# Side-chain choices for a minibinder against bacterial cysteine--tRNA ligase

This site on bacterial cysteine--tRNA ligase mixes greasy and charged chemistry on a mostly helical surface. Leucine, valine and aromatic side chains lie beside arginines and an aspartate, so a binder has to cover nonpolar surface without cutting polar groups off from both water and partners.

Target sequence: MIPPLRVFNTLSRQKEVFEPLNAPLVGMYVCGPTVYSDVHLGNVRTFLSFDVIYRYLKQQGYKVRYVRNITDVGHLTGDQDQGEDKIAKKARLEQLEPMEVVQRYTNGFHEVMQLFNILPPSIEPTATGHIVEQIALTQRLLAAGLAYEMGGLSVF

The starting design is a 64-residue minibinder with two helices and a long C-terminal loop: GRPMTAEEEIADVMRGARKSLRLDPDLSPEQIEAQLAIYQAYLIEIERRHGVPIDEDEIPDWDD

Structure prediction before any mutation:
Amino acid sequence: MIPPLRVFNTLSRQKEVFEPLNAPLVGMYVCGPTVYSDVHLGNVRTFLSFDVIYRYLKQQGYKVRYVRNITDVGHLTGDQDQGEDKIAKKARLEQLEPMEVVQRYTNGFHEVMQLFNILPPSIEPTATGHIVEQIALTQRLLAAGLAYEMGGLSVF
Amino acid sequence: GRPMTAEEEIADVMRGARKSLRLDPDLSPEQIEAQLAIYQAYLIEIERRHGVPIDEDEIPDWDD
Repeated sequence: MIPPLRVFNTLSRQKEVFEPLNAPLVGMYVCGPTVYSDVHLGNVRTFLSFDVIYRYLKQQGYKVRYVRNITDVGHLTGDQDQGEDKIAKKARLEQLEPMEVVQRYTNGFHEVMQLFNILPPSIEPTATGHIVEQIALTQRLLAAGLAYEMGGLSVF
Repeated sequence: GRPMTAEEEIADVMRGARKSLRLDPDLSPEQIEAQLAIYQAYLIEIERRHGVPIDEDEIPDWDD
């Protein structure tokens, strides 16, 4: 028996009693970095915040499926401006192939996450890999009002 | 609100890092403090290289 938990839901802008769809199973989705530059302070703050939530849910007895993607294509970030793809721009500026930029900055991201003892996700899909199922499900749950959103984190 | 200074941003991250480490059942208080000292040094280095403001509207409050 897991005790009641209240979470702040940015969609409703109030604290709500946490009621996961399939307790004690919890889905947790985080949009991960676009891998075109070194990790900065804001990245650390963001992913550490999600790590605290992940660890807390596990401590409360939930079975958490934590998904954190790697955005290895710049045009899938939801960026609607007419600007150049960030990975392609970085590749041109550094005289690298786009895959070299992705590999370099993905490795750097993992190194920093390990340094700060941020737990790895259950699944780390890439945009070029198998991201579609988790993103599509999360978007449908949010649209149906069946998920909680907390600053770039979706929990269901 | 006003922009945070670099010192304020680092302190904010350190508060969250402490909370995260306290959730690790294998760490003693002494181990937590040792790890936090390492984090602070690395956060200072990250800030010097790649300082980007924290977006408070998109990050959950530590008090959850």

Nothing here has been tested at the bench: the structures and all effects on binding are computed predictions. Each design is compared with the reference, meaning the best design so far, which at first is the starting sequence.

## The helix faces at target Arg55 and Phe116

The first design pairs D24N with L43K. Binder Asp24, in the loop after helix 1, forms a salt bridge with target Arg55, while Leu43 in helix 2 rests on target Leu41, Val44 and Phe116. The pair ranks far worse, and the model cannot place the binder reliably. A lysine in a nonpolar patch and a neutralized salt bridge are both plausible costs, but their shares cannot be separated.

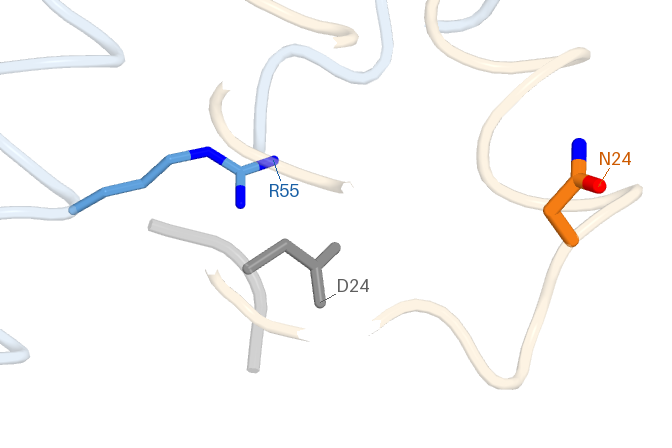
D24N is laid onto the reference pose near target Arg55, with the old side chain gray, the new one orange and the target's residues blue. Only one of the repeated predictions is pictured each time, with dashes for its possible hydrogen bonds; the description keeps to bonds found in a majority of the models.

A17E and S20A come together in helix 1. Binder Ala17 grazes target Leu48, and Ser20 hydrogen-bonds to target Asp51 and Arg55. Predicted affinity is far lower, with no dependable complex to inspect. Losing the hydroxyl may leave polar groups unsatisfied, and the glutamate may sit poorly beside a leucine. Either edit could be responsible.

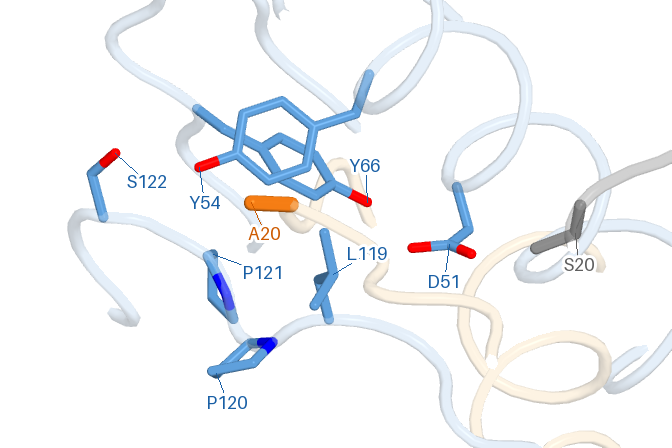
S20A is overlaid on the reference pose, with target residues including Asp51, Tyr54 and Leu119.

L43F puts an aromatic ring in place of the binder leucine that meets target Leu41, Val44 and Phe116. This design comes out behind in the prediction, and its placement is uncertain. Since phenylalanine is also hydrophobic, the likely problem is shape: a broad, rigid ring may not fit where a branched aliphatic chain does.

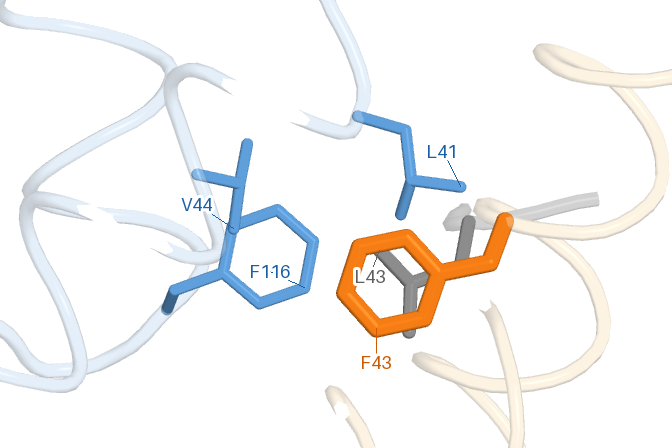
L43F is shown with target Leu41, Val44 and Phe116.

## The end of helix 2 and the loop beyond

The next design combines I46N and I54Y. Binder Ile46, in helix 2, lies against target His40, Leu41 and Phe116, whereas Ile54 in the loop has no lasting contact. The ranking is essentially unchanged, so neither edit is kept. Asn46 hydrogen-bonds to the backbone of target Val39, the binder's Tyr54 finds no steady partner, and binder Leu21 gains packing on target Asn117. The new contacts may roughly repay the lost ones.

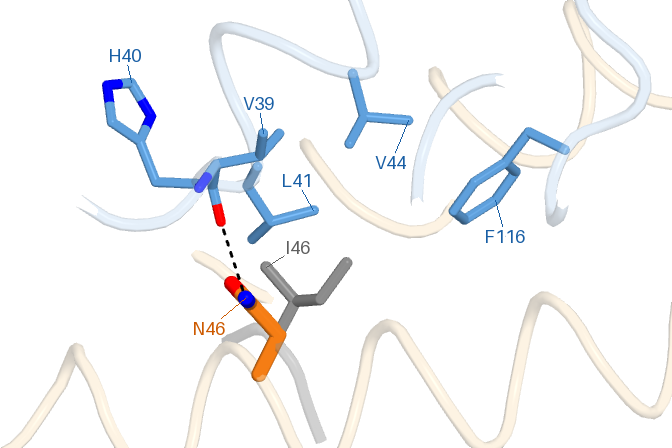
I46N appears among target Val39, His40, Leu41, Val44 and Phe116.

E58D shortens an acidic loop residue that only brushes target Gly151 and Gly152. Predicted affinity stays about level, and the reference stands. Binder Asp58 holds no stable contact, and binder Ile46 comes away from target Phe116. The edit preserves the charge at a position that probably contributes little.

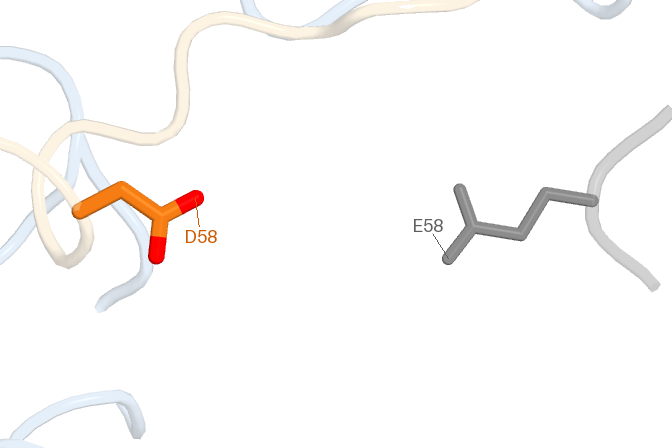
E58D is shown with the old binder laid onto the new pose and no target residue near enough to draw.

## Helix contacts from target Tyr56 to Leu115

L23M changes the helix 1 leucine that lies across target Val52, Arg55 and Tyr56. The design ranks alongside the reference and is not carried forward. Met23 touches target Arg55 and Tyr56, and the binder shifts. Its Glu9 now meets target Arg45, its Leu21 meets target Asn117, and its Gln35 hydrogen-bonds to the backbone of target Leu115, while its Ile46 leaves target Phe116. These gains and losses appear to cancel.

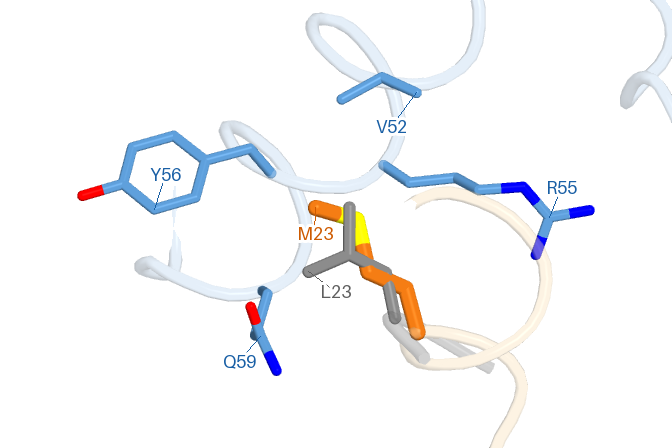
L23M is shown beside target Val52, Arg55, Tyr56 and Gln59.

V13Y and Y42W enlarge a side chain on each helix. Binder Val13 sits against target Leu41 and Arg45, and binder Tyr42 against target Leu115 and Phe116. The design comes out far behind in the prediction, without a trustworthy binding arrangement. Crowding at already packed positions is a reasonable guess, though it cannot be pinned on either edit.

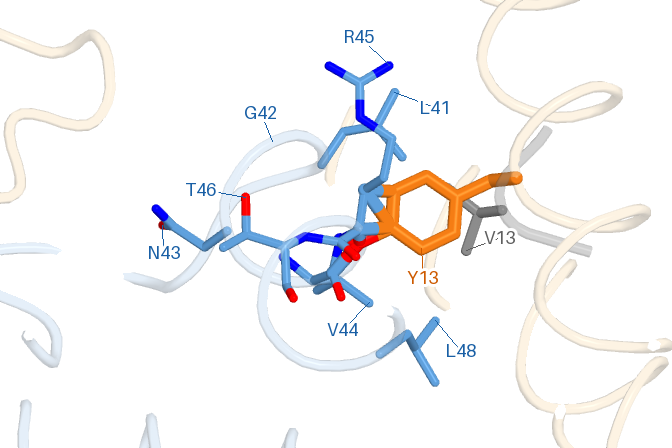
V13Y appears with target residues including Leu41, Val44, Arg45 and Leu48.

## The rim near target His40 and the binder's tail

V52Y replaces the binder's own Val52, a loop residue in contact with target His40. Predicted affinity hardly moves, and the valine stays. The tyrosine makes no persistent contact. Binder Ala17 and Leu21 pick up target Leu48 and Asn117, respectively, while binder Leu43 loses target Val44 and binder Ile46 loses target Phe116. The loop's contact with the histidine seems dispensable.

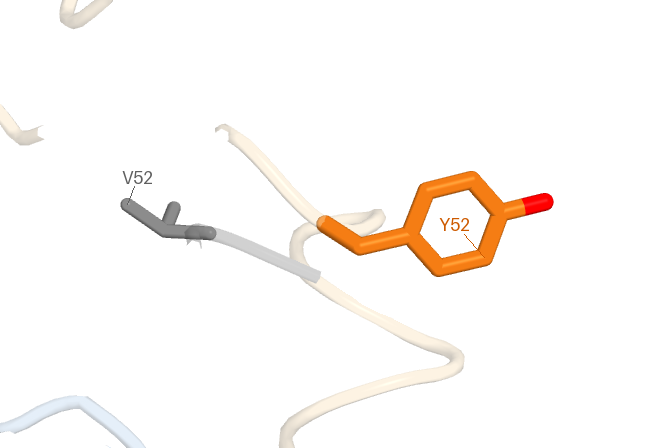
V52Y is shown with the old binder superposed on the new pose and no target residue within drawing range.

E47F exchanges a helix 2 glutamate, in glancing contact with target Leu41, for phenylalanine. It ranks worse, and the model settles on no clear complex. So marginal an original contact does not explain the loss.

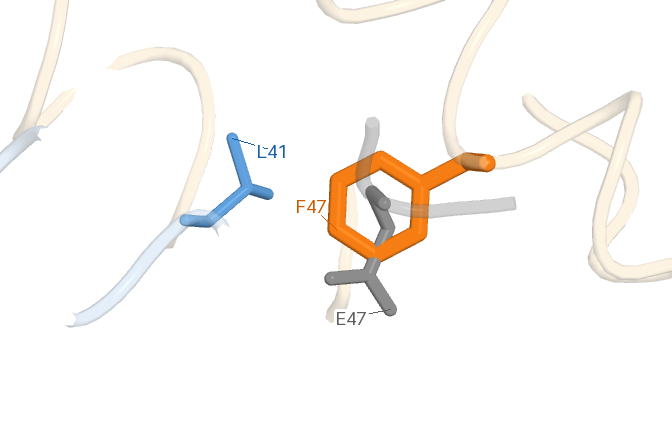
E47F is shown next to target Leu41.

D64H alters the binder's C-terminal aspartate, which has no regular partner on the target. The prediction is close to a tie, leaving the reference in place. His64 is likewise unengaged, although the binder shifts and its Ile46 parts from target Phe116. Removing this side chain's negative charge apparently achieves little by itself.

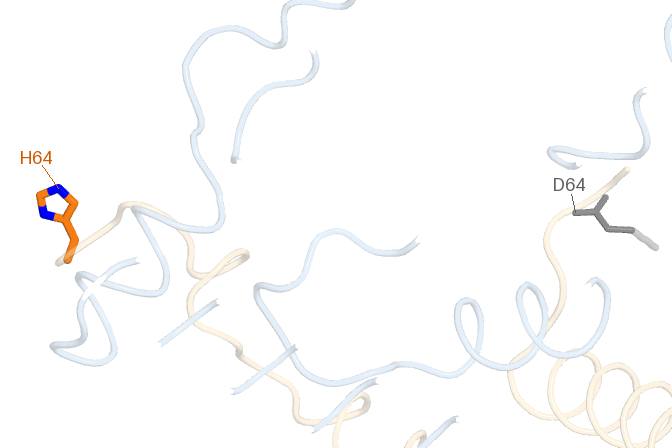
D64H is shown with the old binder laid onto the new pose and no target residue close enough to include.

## Along the target helix from Leu48 to Gln59

S20I puts a branched hydrocarbon where binder Ser20 hydrogen-bonds to target Asp51 and Arg55. Predicted affinity is lower, and no convincing docked structure emerges. An isoleucine side chain cannot hydrogen-bond, so it probably shields charged groups from water without offering them a partner.

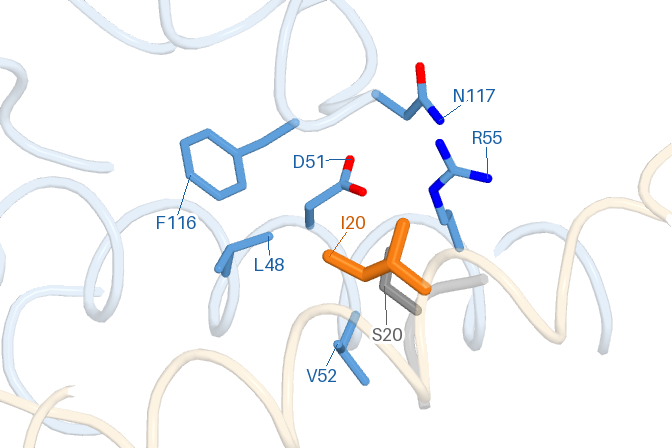
S20I appears with target Leu48, Asp51, Val52, Arg55, Phe116 and Asn117.

Another design joins L23M with D64I. Binder Leu23 contacts target Val52, Arg55 and Tyr56, while the terminal Asp64 has no steady contact. This design ranks far better and becomes the reference, carrying both edits forward.

In the shifted complex, Ile64 packs against target Ile53 and Tyr56, and Met23 spans target Val52, Arg55, Tyr56 and Gln59. Binder Glu9 gains target Arg45 and binder Leu21 gains target Asn117, while binder Ile46 loses target Phe116. Because L23M alone is neutral, the gain points to D64I, by itself or in concert with the methionine. An aliphatic side chain plausibly settles the tail on a nonpolar patch that neither aspartate nor histidine engages.

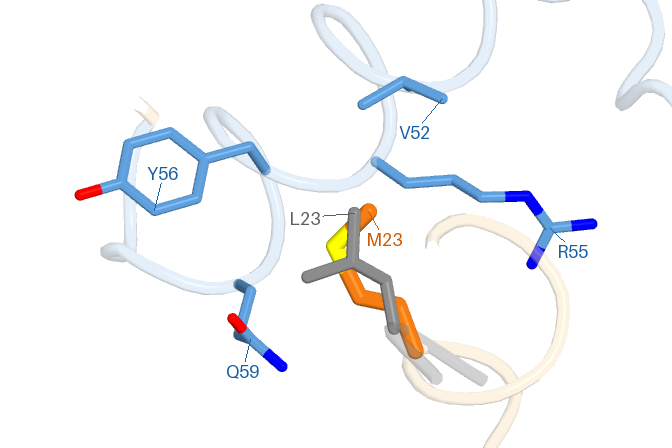
L23M, made here together with D64I, is shown with target Val52, Arg55, Tyr56 and Gln59.

D24Y replaces the binder aspartate that pairs with target Arg55. The design falls far behind in the prediction, and its position on the target is unresolved. Lost charge attraction, the bulk of the ring, or a disturbed turn between the helices could each contribute. The earlier design containing D24N also fits a preference for aspartate, though its second edit clouds that evidence.

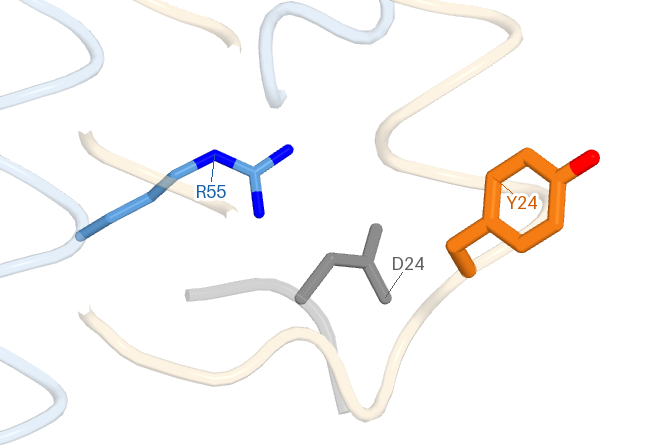
D24Y is overlaid on the reference pose beside target Arg55.

S20N swaps a hydroxyl for an amide at binder position 20, where the serine in the current reference hydrogen-bonds to target Asp51. Predicted affinity is higher, and the edit joins the reference. Asn20 keeps the bond to target Asp51, adds bonds to the side chain and backbone of target Asn117, and packs against target Leu48 and Asn117. The amide reaches farther than serine and has the donor and acceptor groups that isoleucine lacks, which probably lets it bridge these parts of the target.

Nearby, binder Asp24 trades its salt bridge with target Arg55 for a hydrogen bond to target Asn117, and binder Met23 holds target Gln59 through a backbone hydrogen bond instead of packing. Binder Tyr39 gains a bond to the backbone of target Leu115, and binder Glu9 leaves target Arg45.

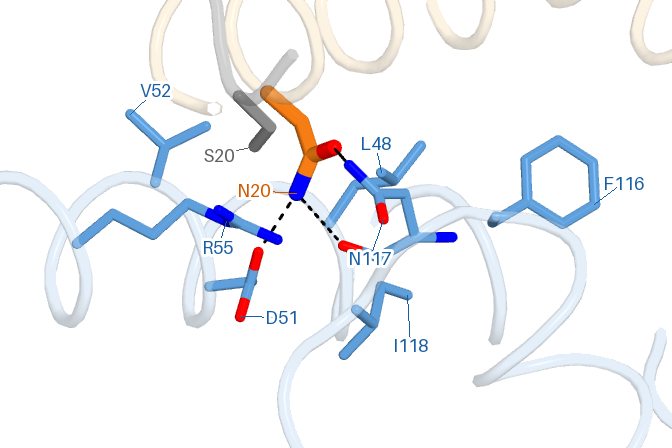
S20N is shown among target residues including Leu48, Asp51, Arg55 and Asn117.

## The surfaces at target Leu115 and Leu48

I38Y introduces a large ring at a helix 2 position that just skims target Leu115. It ranks far worse, and the model gives no reliable bound structure. The light original contact offers little explanation, although the tyrosine might crowd the target helix or upset the binder's own packing.

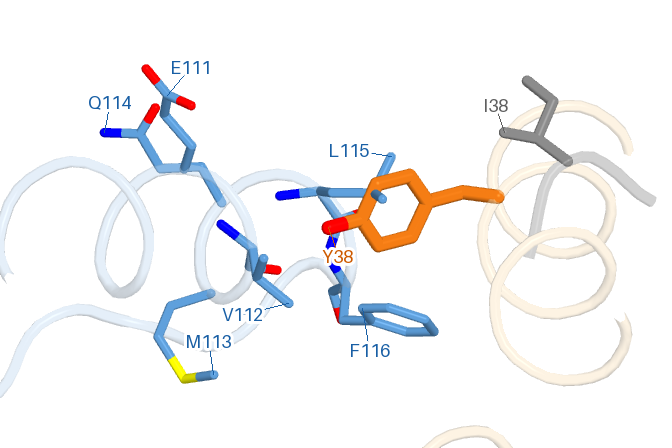
I38Y is laid onto the reference pose, with target residues Glu111 through Phe116.

G16I adds a side chain in helix 1, where the glycine makes only faint contact with target Leu48 and Val52. The design comes out ahead in the prediction and takes over as the reference. Ile16 packs against target Arg45 and Leu48. It probably fills space left open by glycine, covering the leucine and the aliphatic stem of the arginine. Replacing glycine may also steady the helix.

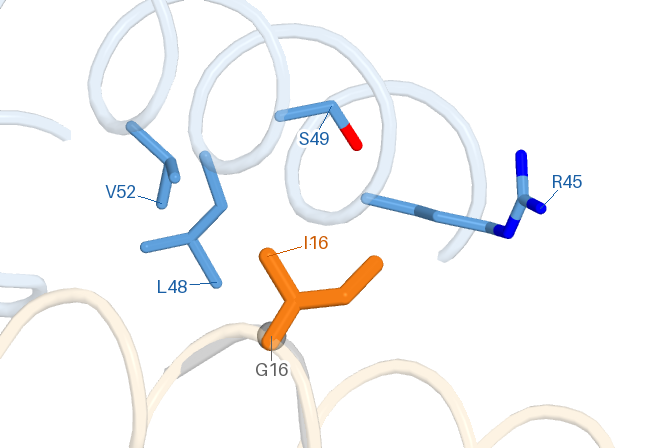
G16I appears with target Arg45, Leu48, Ser49 and Val52.

Y39T is combined with E58D. Binder Tyr39, in helix 2, lies on target Leu115 and Phe116 and hydrogen-bonds to the backbone of that leucine, while binder Glu58 has no firm contact. The design ranks about even, and neither edit is adopted. Thr39 retains the packing without the hydrogen bond, and Asp58 stays unengaged. With E58D also neutral alone, this suggests that the tyrosine's ring and hydrogen bond are not essential here.

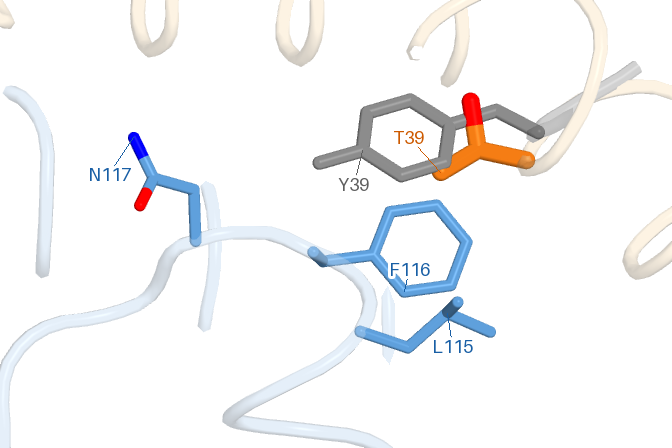
Y39T is shown with target Leu115, Phe116 and Asn117.

## Helix 1 at target Leu41 and Asp51

E9Q removes the charge from a helix 1 glutamate that leans on target Leu41. There is no appreciable change in predicted affinity, and the glutamate is retained. Gln9 has only a slight contact with that leucine, which suggests that neither charge nor close packing matters much at this position.

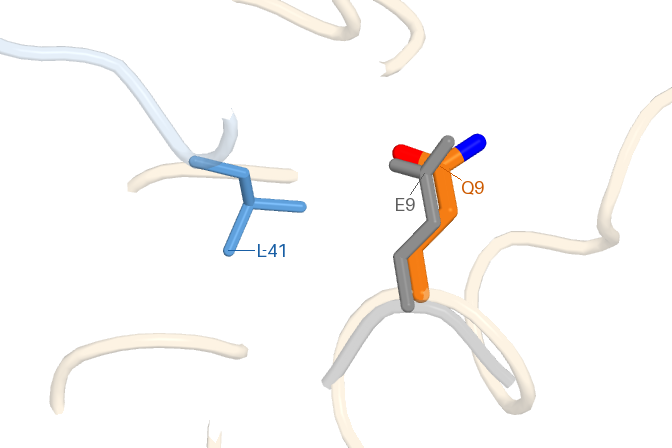
E9Q is shown beside target Leu41.

N20D turns the binder's amide into a carboxylate of similar size. Asn20 hydrogen-bonds to target Asp51 and Asn117 and packs against target Leu48 and Asn117. Predicted affinity is far lower, so the asparagine stays. No credible complex is modelled, but aspartate would lose the amide's hydrogen-bond donor and bring a negative charge next to target Asp51. That is a likelier cause than shape.

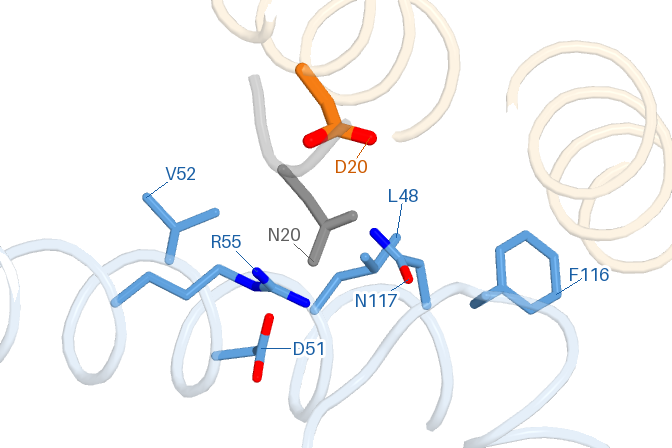
N20D is overlaid on the reference pose, with target residues including Leu48, Asp51, Arg55 and Asn117.

## The whole interface

The best design overall carries G16I, S20N, L23M and D64I. It ranks far better than the starting design, and its interface is predicted with confidence.

Final sequence: GRPMTAEEEIADVMRIARKNLRMDPDLSPEQIEAQLAIYQAYLIEIERRHGVPIDEDEIPDWDI

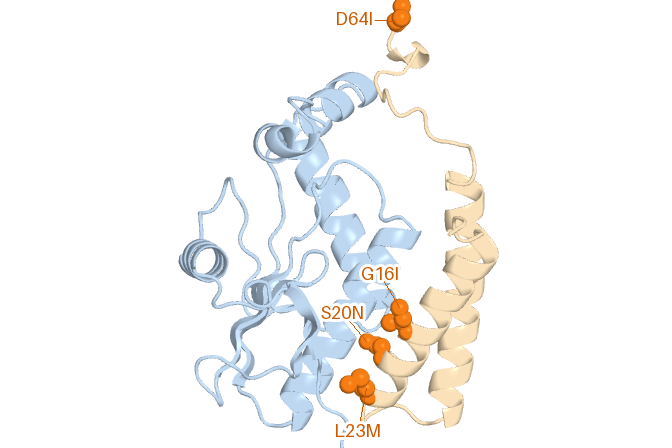
The final complex shows the target in pale blue and the binder in pale orange, with side chains that differ from the start as orange spheres.

The predictions favor a binder whose first helix alternates nonpolar packing with well-matched polar groups. Binder Ile10, Val13 and Ile16 cover the stretch formed by target Leu41, Arg45 and Leu48, and binder Asp12 pairs with that arginine. Position 20 does best with a neutral amide linking target Asp51 and Asn117. Methionine at 23 covers target Val52, Arg55 and Tyr56, and aspartate is the preferred residue among those tried at 24.

On helix 2, the predictions favor leucine at 43 against target Leu41 and Phe116, with binder positions 39 and 42 packing around target Leu115 and Phe116. Isoleucine is favored at 64 alongside Met23, although the tail's contacts are not among those that persist in the final model, so its structural role is less certain. Binder positions 9, 39, 46, 52, 54 and 58 tolerate the substitutions tried without a predicted gain.

The models argue against an acid or a branched hydrocarbon at binder position 20, and against the aromatic replacements tried at 24, 38, 43 and 47. Enlarging positions 13 and 42 together is also disfavored, as are the paired edits that bring a charge to 17 or 43. Where nonpolar target surface lies uncovered, the predictions favor an aliphatic side chain of moderate size.